# Reading a nanobody interface on ribosomal protein bS16

An isoleucine sits at the very end of the target chain, offering a binder both a greasy side chain and a stretch of terminal backbone. The target is small ribosomal subunit protein bS16 from an unclassified Candidatus Omnitrophota organism, and the binder is a nanobody. All structures and effects on binding here are computed, not measured.

Target sequence: MAAVIRLKRLGTKKKPHQRIIVIDSHKGRDMKAIEELGFYDPTKTPAFGNLKKERILHWIKMGAKPSPAVANIFRKSGII

Starting nanobody: QVQLVESGGGLVQAGGTLKLSCAASGSTSSIDLMAWYRQAPGKQRELVASILADVYIDYADSVKGRFTISKDNAENTLYLRMNSLKPEDTAVYYCKASSHTDSYTIRYWGQGTQVTVSS

In silico complex, binder last:
Amino acid sequence: MAAVIRLKRLGTKKKPHQRIIVIDSHKGRDMKAIEELGFYDPTKTPAFGNLKKERILHWIKMGAKPSPAVANIFRKSGII
Amino acid sequence: QVQLVESGGGLVQAGGTLKLSCAASGSTSSIDLMAWYRQAPGKQRELVASILADVYIDYADSVKGRFTISKDNAENTLYLRMNSLKPEDTAVYYCKASSHTDSYTIRYWGQGTQVTVSS
């Protein structure tokens, strides 16, 4: 499995928010997420929350690749 | 519970090479992140390179291609090999180790080692 950790857009332009999700990179973009790991809302400070740190570490150990946007969130949250 | 001791800093001319070491001792089995940070005078401490979960390596853009982070798990020692050093790399370099849970993060810092790059 070639898993990635990326943002999935939810909400509207007026109230945007996103989920941090694990997905198989070989499946379509609208396929069901394997797992949700947290959320990101750029209108808030901090813009991230509900980070499941132990699950994030598990997926990283399994070879999942965070997208550049997710990697930045991990840096700001102190995971990195 | 975890102690970090950096070594390998010094004075080097621009274009030179240094290898930093960070020896970790104590309760190291819970550590999931090890990283190098640096702080130049009058600046905020910044990430240089990190290894998360022994598999995910991240570098600051300013050091990509010049610096290499690695870890010897048998010796619990983190390394930073610094090539093509520039005067702007001058800073105190700190080793960091972290243990993460959903509820908290425990962070450990070394005392730092000075790297000075002259032109």
């Amino acid at each position: 499995m070639a898993a990635v950790i990326r943002l999935k857009r939810l909400g509207t332009k007026k109230k945007p928010h996103q989920r941090i999700i694990v997905i198989d990179s070989h499946k379509g973009r609208d396929m069901k997420a394997i797992e949700e790991l947290g959320f990101y809302d750029p209108t808030k400070t901090p813009a991230f929350g509900n980070l499941k740190k132990e699950r994030i570490l598990h997926w990283i150990k399994m070879g999942a690749k965070p997208s550049p946007a997710v990697a930045n969130i991990f840096r700001k949250s102190g995971i990195i | 519970q975890v102690q970090l001791v950096e070594s390998g800093g010094g004075l080097v001319q621009a274009g030179g090479t240094l290898k930093l070491s960070c020896a970790a001792s104590g309760s190291t089995s819970s550590i999931d992140l090890m990283a190098w940070y640096r702080q130049a005078p009058g600046k905020q401490r910044e990430l240089v390179a990190s290894i998360l979960a022994d598999v995910y390596i991240d570098y600051a853009d300013s050091v990509k291609g010049r610096f290499t982070i690695s870890k010897d798990n048998a010796e619990n020692t983190l390394y930073l090999r610094m090539n093509s050093l520039k005067p702007e790399d001058t800073a105190v370099y700190y080793c960091k180790a972290s243990s993460h849970t959903d509820s908290y993060t425990i962070r450990y810092w070394g005392q730092g080692t000075q790297v000075t790059v002259s032109s």

Numbering runs sequentially along each chain, without an antibody scheme. Each design makes replacements in the nanobody and is compared with the parent sequence, the best so far.

At the start, the nanobody's CDR2 loop lies against target Leu57, Ile60, Lys61 and Pro66 and reaches Arg75. CDR1 touches target Leu57 and the terminal Ile80. CDR3 meets target Lys52, Lys53 and Glu54, where a helix begins, along with Gly78 and Ile79 in the tail.

## The charged rim

The first design combines Asp58Ile in CDR2 with His100Leu in CDR3 and is predicted to diminish binding. In the parent, Asp58 forms a salt bridge with target Arg75, while His100 rests on target Lys53 and Ile79 and hydrogen-bonds to the Gly78 backbone. Neither new side chain can make those polar bonds, but the variant has no reliable pose to show which loss matters.

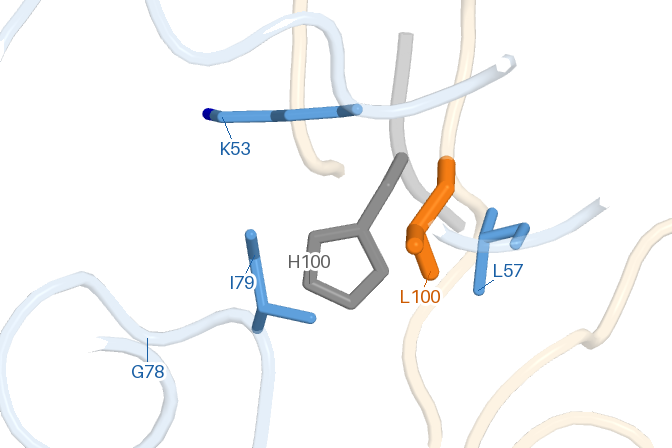
His100Leu overlaid on the parent's pose near Lys53, Leu57, Gly78 and Ile79, with the old side chain gray, the new one orange and target residues blue. Throughout, dashed lines are the polar contacts of just the one model drawn; the discussion ignores those that don't recur across predictions.

With Asp32Glu and Asp102Lys, predicted binding is reduced, and the parent stays. Asp32 of CDR1 lies against target Leu57. Asp102 of CDR3 hydrogen-bonds to the backbone of target Lys53 and Glu54, despite the nearby negative charge of Glu54. The variant cannot be placed with confidence. One inference is that aspartate caps the exposed NH groups at the start of the helix, which lysine cannot do.

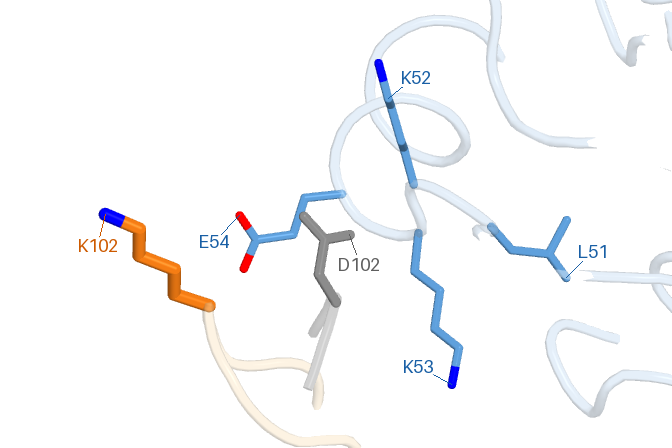
Asp102Lys overlaid on the parent's pose beside target Leu51, Lys52, Lys53 and Glu54.

## The helix face and the tail

Ala53Val with Asp58Phe, both in CDR2, is expected to enhance affinity and becomes the parent sequence. Alanine reaches only target Lys61, whereas valine also meets Leu57 and Ile60. Phenylalanine gives up the salt bridge and lies against target Arg75 and Ile80. Elsewhere, the backbone of binder Thr101 gains a hydrogen bond to target Lys53, and binder Val55 leaves target Ile60. Both replacements add nonpolar contact, so either could supply the gain.

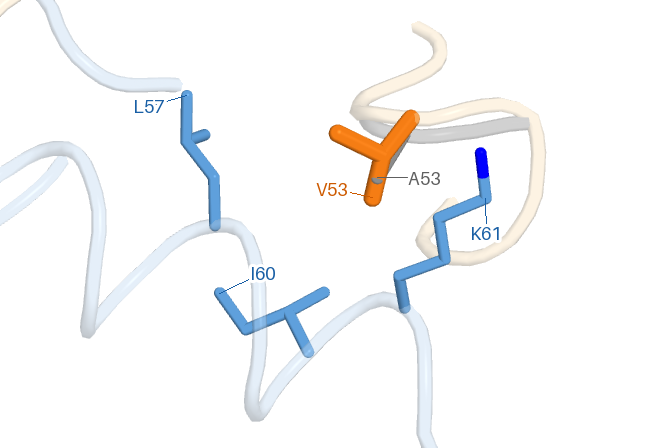
Ala53Val beside target Leu57, Ile60 and Lys61.

Leu33Asn in CDR1 is predicted to boost binding and is carried forward. Leucine leans on target Ile80, while asparagine hydrogen-bonds to the backbone of Ile79. This lone replacement suggests that a polar group suits the spot, because even a hydrophobic tail has backbone groups that need partners.

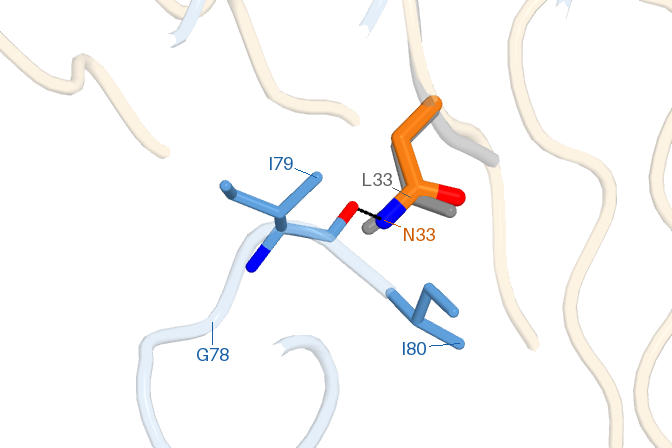
Leu33Asn next to target Gly78, Ile79 and Ile80.

## Between Lys53 and Arg75

His100Leu with Thr101Ser comes out ahead in the prediction and is the new parent. Leucine gives up histidine's contacts with target Lys53 and Gly78 to sit against Leu57 and Ile79, and serine keeps the backbone hydrogen bond to Lys53. Binder Tyr104 adds its own backbone bond to that lysine, and framework Leu47 meets target Arg75. Leu100 also appeared in the first design, so its effect seems to depend on the accompanying residues.

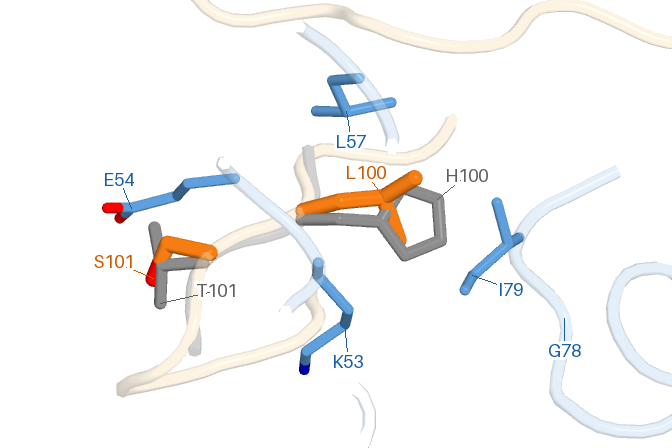
His100Leu and Thr101Ser with target Lys53, Glu54, Leu57, Gly78 and Ile79.

Phe58Tyr with Leu100Tyr is expected to be a weaker binder and is set aside. Tyr58 keeps the contacts with target Arg75 and Ile80. Tyr100 keeps leucine's partners, adds target Lys53 and hydrogen-bonds to the Gly78 and Ile79 backbone. However, binder Ser50 leaves target Ile80, and Tyr104 loses its bond to target Lys53. The larger ring may gain its contacts at its neighbors' expense.

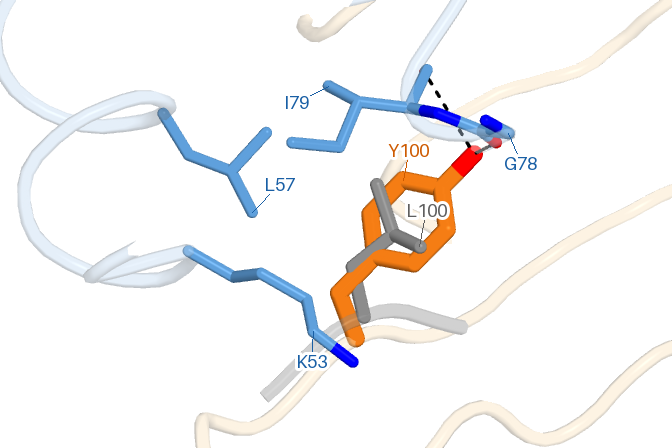
Leu100Tyr among target Lys53, Leu57, Gly78 and Ile79.

Val53Ile and Asp102Tyr together are predicted to diminish binding sharply, leaving the parent in place. No dependable pose emerges. Isoleucine may crowd the space valine fills against target Leu57, Ile60 and Lys61, and tyrosine removes the carboxylate from the start of the helix.

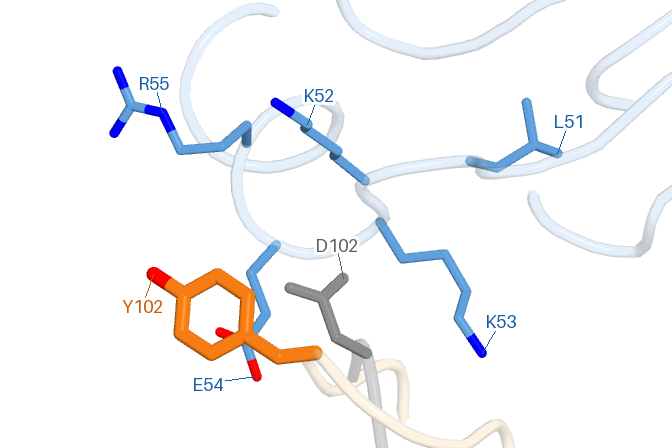
Asp102Tyr overlaid on the parent's pose near target Leu51 through Arg55.

Ser50Ile with Phe58Glu, both in CDR2, comes out behind in the prediction and is dropped. Isoleucine touches target Ile80 as serine does. Glutamate restores a salt bridge to target Arg75 but loses the ring's contact with Ile80. Binder Leu47 and Tyr56 also leave target Arg75 and Ile80, respectively, and binder Leu52 shifts from target Leu57 to Ile80. An exposed ion pair may be poor compensation for nonpolar packing.

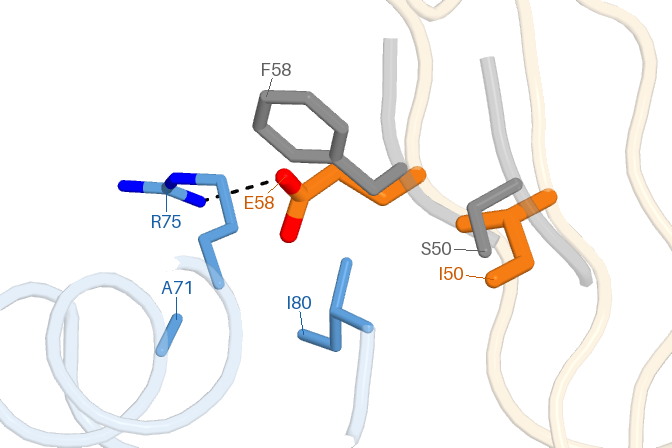
Phe58Glu and Ser50Ile near target Ala71, Arg75 and Ile80.

Phe58Gln with Leu100Phe is expected to reduce affinity, so the parent is kept. Glutamine leaves target Arg75 and only grazes Ala71 and Ile80. Phe100 extends leucine's contacts to target Leu51, Lys53 and Ile56, and the whole pose shifts. Binder Asp32 trades target Leu57 for a salt bridge with Lys53, and Asn33 loses its bond to the tail. A better filled pocket apparently need not mean a better interface.

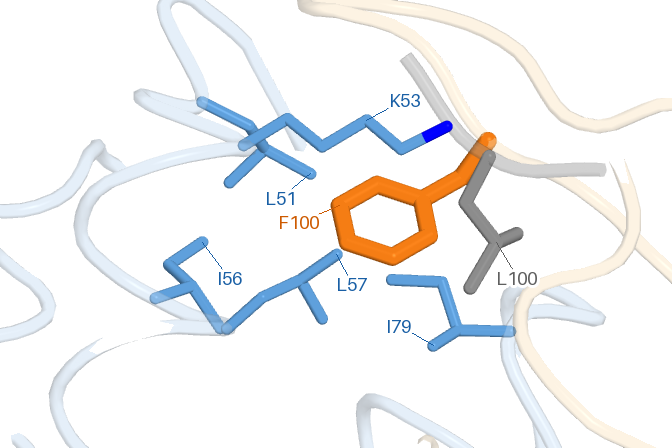
Leu100Phe among target Leu51, Lys53, Ile56, Leu57 and Ile79, with the old binder overlaid on the new pose.

For Phe58Leu with Lys96Gln, predicted binding is improved, and this design becomes the parent. Leucine holds target Arg75 and Ile80 with less bulk. Lys96 of CDR3 only brushes the tail, and glutamine makes no lasting contact. Binder Arg107 gains a hydrogen bond to the target Gly78 backbone, while Asn33 loses its bond to target Ile79 and Ser50 leaves Ile80. Removing a nearby positive charge may help Arg107 settle, although neither replacement is tested alone.

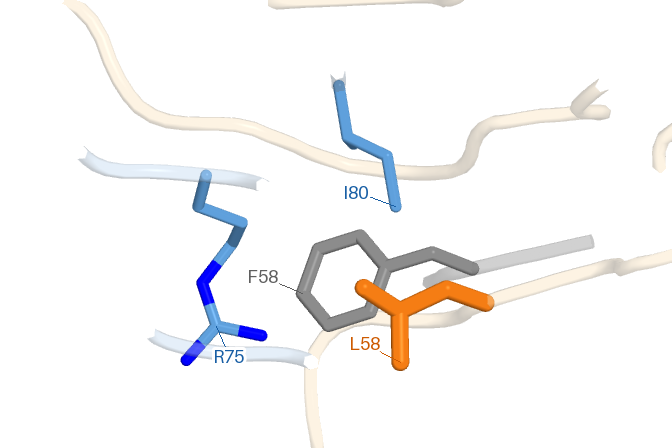
Phe58Leu against target Arg75 and Ile80.

## Backbone at the helix start and the chain end

Ser101Tyr with Arg107Tyr, both in CDR3, is expected to be a much weaker binder and is not kept. In the parent, the Ser101 backbone bonds to target Lys53, and Arg107 bonds to the backbone of target Gly78 and Ile80. The variant's placement is uncertain, but tyrosine cannot reproduce arginine's fan of hydrogen-bond donors.

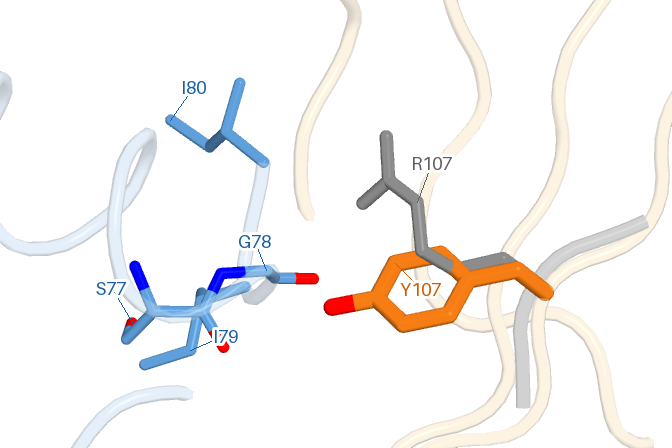
Arg107Tyr overlaid on the parent's pose beside target Ser77, Gly78, Ile79 and Ile80.

Asn33Ile with Asp102Tyr falls far behind in the prediction and is discarded, again without a trustworthy pose. Asn33 now only skims target Ile79 and Ile80, whereas Asp102 bonds to the backbone of target Lys53 and Glu54. Suspicion falls on Tyr102, though isoleucine also puts a nonpolar group back at position 33.

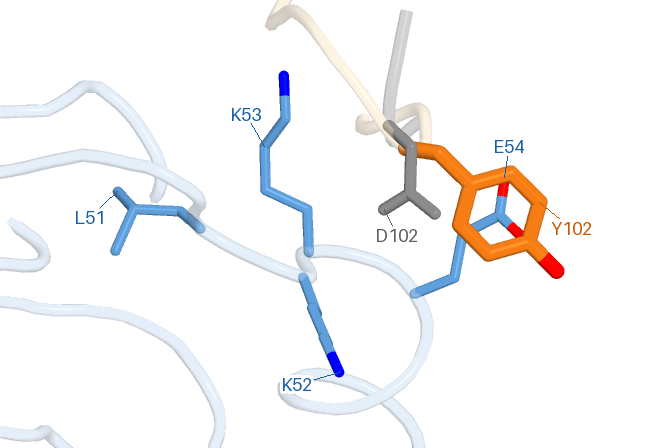
Asp102Tyr overlaid on the parent's pose by target Leu51, Lys52, Lys53 and Glu54.

With Val53His and Asp102His, predicted binding is greatly reduced, and the parent stands. The complex is too uncertain to read. Histidine is larger and more polar than the valine facing target Leu57 and Ile60, and it is probably a poor substitute for a helix-capping carboxylate.

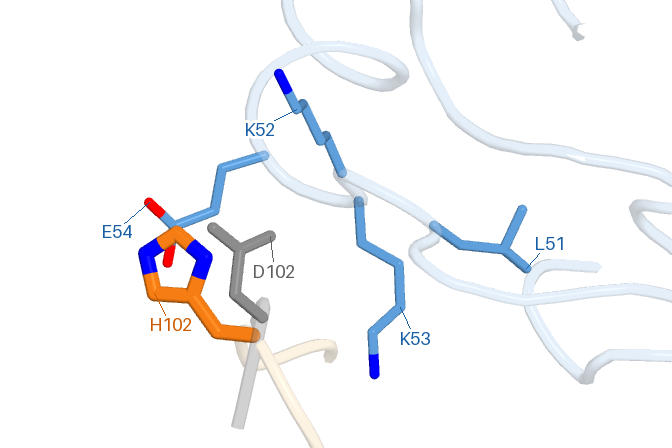
Asp102His overlaid on the parent's pose at target Leu51, Lys52, Lys53 and Glu54.

Tyr56Trp in CDR2 with Asp102Glu leaves predicted binding essentially unchanged, so the parent is retained. Tryptophan adds target Ala71 and Phe74 to tyrosine's Pro66 and Ile80, but binder Leu58 loses target Arg75 and Ile80. Glutamate preserves the bonds to the target Lys53 and Glu54 backbone. It is the only replacement at 102 to appear in a tolerated design, which supports the capping interpretation.

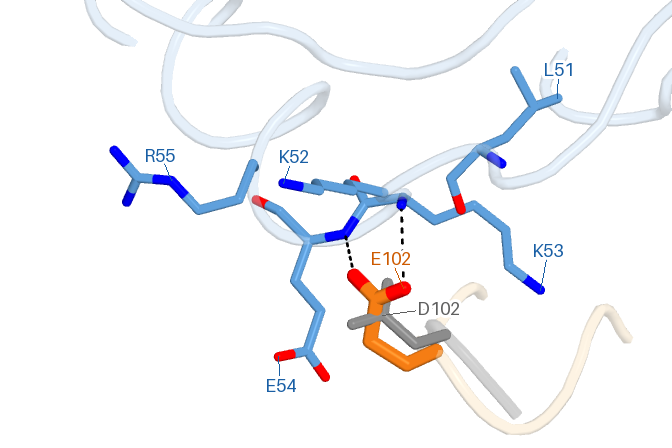
Asp102Glu alongside target Leu51 through Arg55.

Asn33Leu with Ser101Thr is expected to reduce affinity severely and is not adopted. Asn33 lightly touches the target's tail, and Ser101 bonds to target Lys53 through its backbone, as threonine once did. Both replacements restore starting residues, yet no convincing pose results. The contacts do not explain so large a drop.

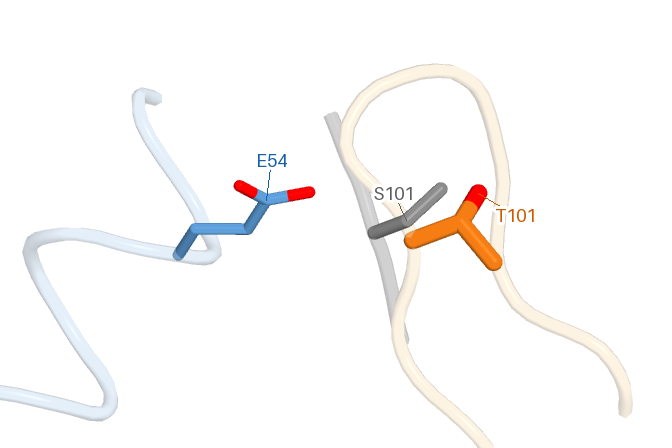
Ser101Thr overlaid on the parent's pose near target Glu54.

Arg107Leu is predicted to diminish binding greatly and is rejected. Arginine's bonds to the target Gly78 and Ile80 backbone vanish, and leucine finds no stable partner. Binder Leu47 also leaves target Arg75, and Leu58 leaves Ile80. Since this replacement comes alone, it suggests that the arginine anchors the tail and supports the packing around it.

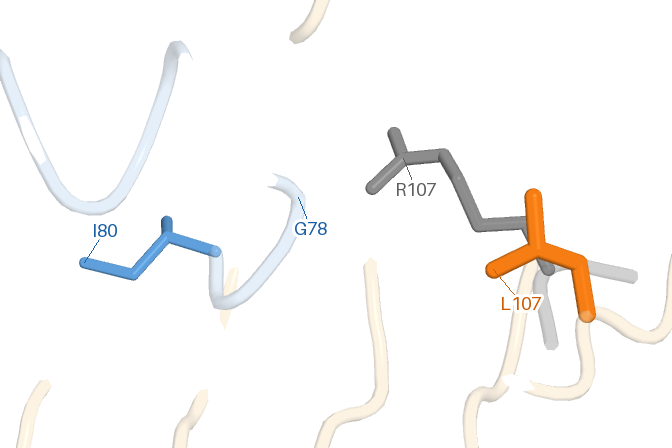
Arg107Leu beside target Gly78 and Ile80.

## What the target asks of a binder

The best design overall carries Leu33Asn, Ala53Val, Asp58Leu, Lys96Gln, His100Leu and Thr101Ser. It is expected to be a far stronger binder than the starting nanobody, and its modelled interface is confident.

Final sequence: QVQLVESGGGLVQAGGTLKLSCAASGSTSSIDNMAWYRQAPGKQRELVASILVDVYILYADSVKGRFTISKDNAENTLYLRMNSLKPEDTAVYYCQASSLSDSYTIRYWGQGTQVTVSS

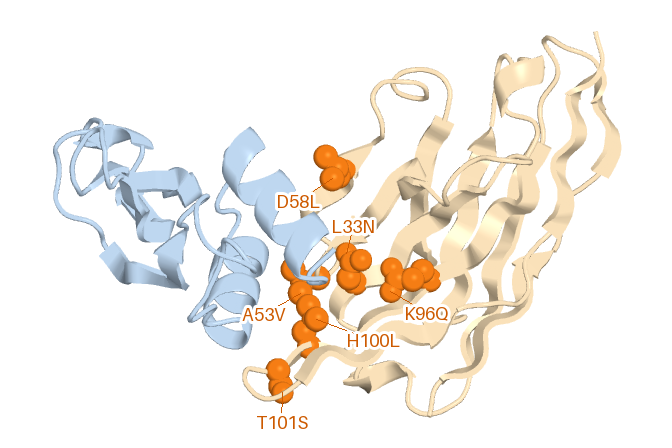
The whole final complex, with the target pale blue, the binder pale orange and side chains that differ from the start as orange spheres.

The predictions favor moderate-sized nonpolar side chains at the center. Binder Leu52, Val53 and Leu100 cover the patch formed by target Leu57, Ile60 and Ile79. Binder Tyr56 and Leu58 meet target Ile80, and Leu47 and Leu58 lie along Arg75, where packing appears preferable to a salt bridge.

At the edges, they favor polar partners for the target's backbone: a carboxylate at binder position 102 for the start of the helix, and arginine at 107 for the tail. Binder Ser101, Tyr104 and Thr105 hydrogen-bond to target Lys53, and asparagine is preferred to leucine at binder position 33.

The predictions argue most directly against losing Arg107, and consistently against losing the acid at 102. With less certainty, since these replacements come in pairs, they also disfavor tyrosine or phenylalanine at 100, anything larger than valine at 53, and polar or beta-branched side chains at 58.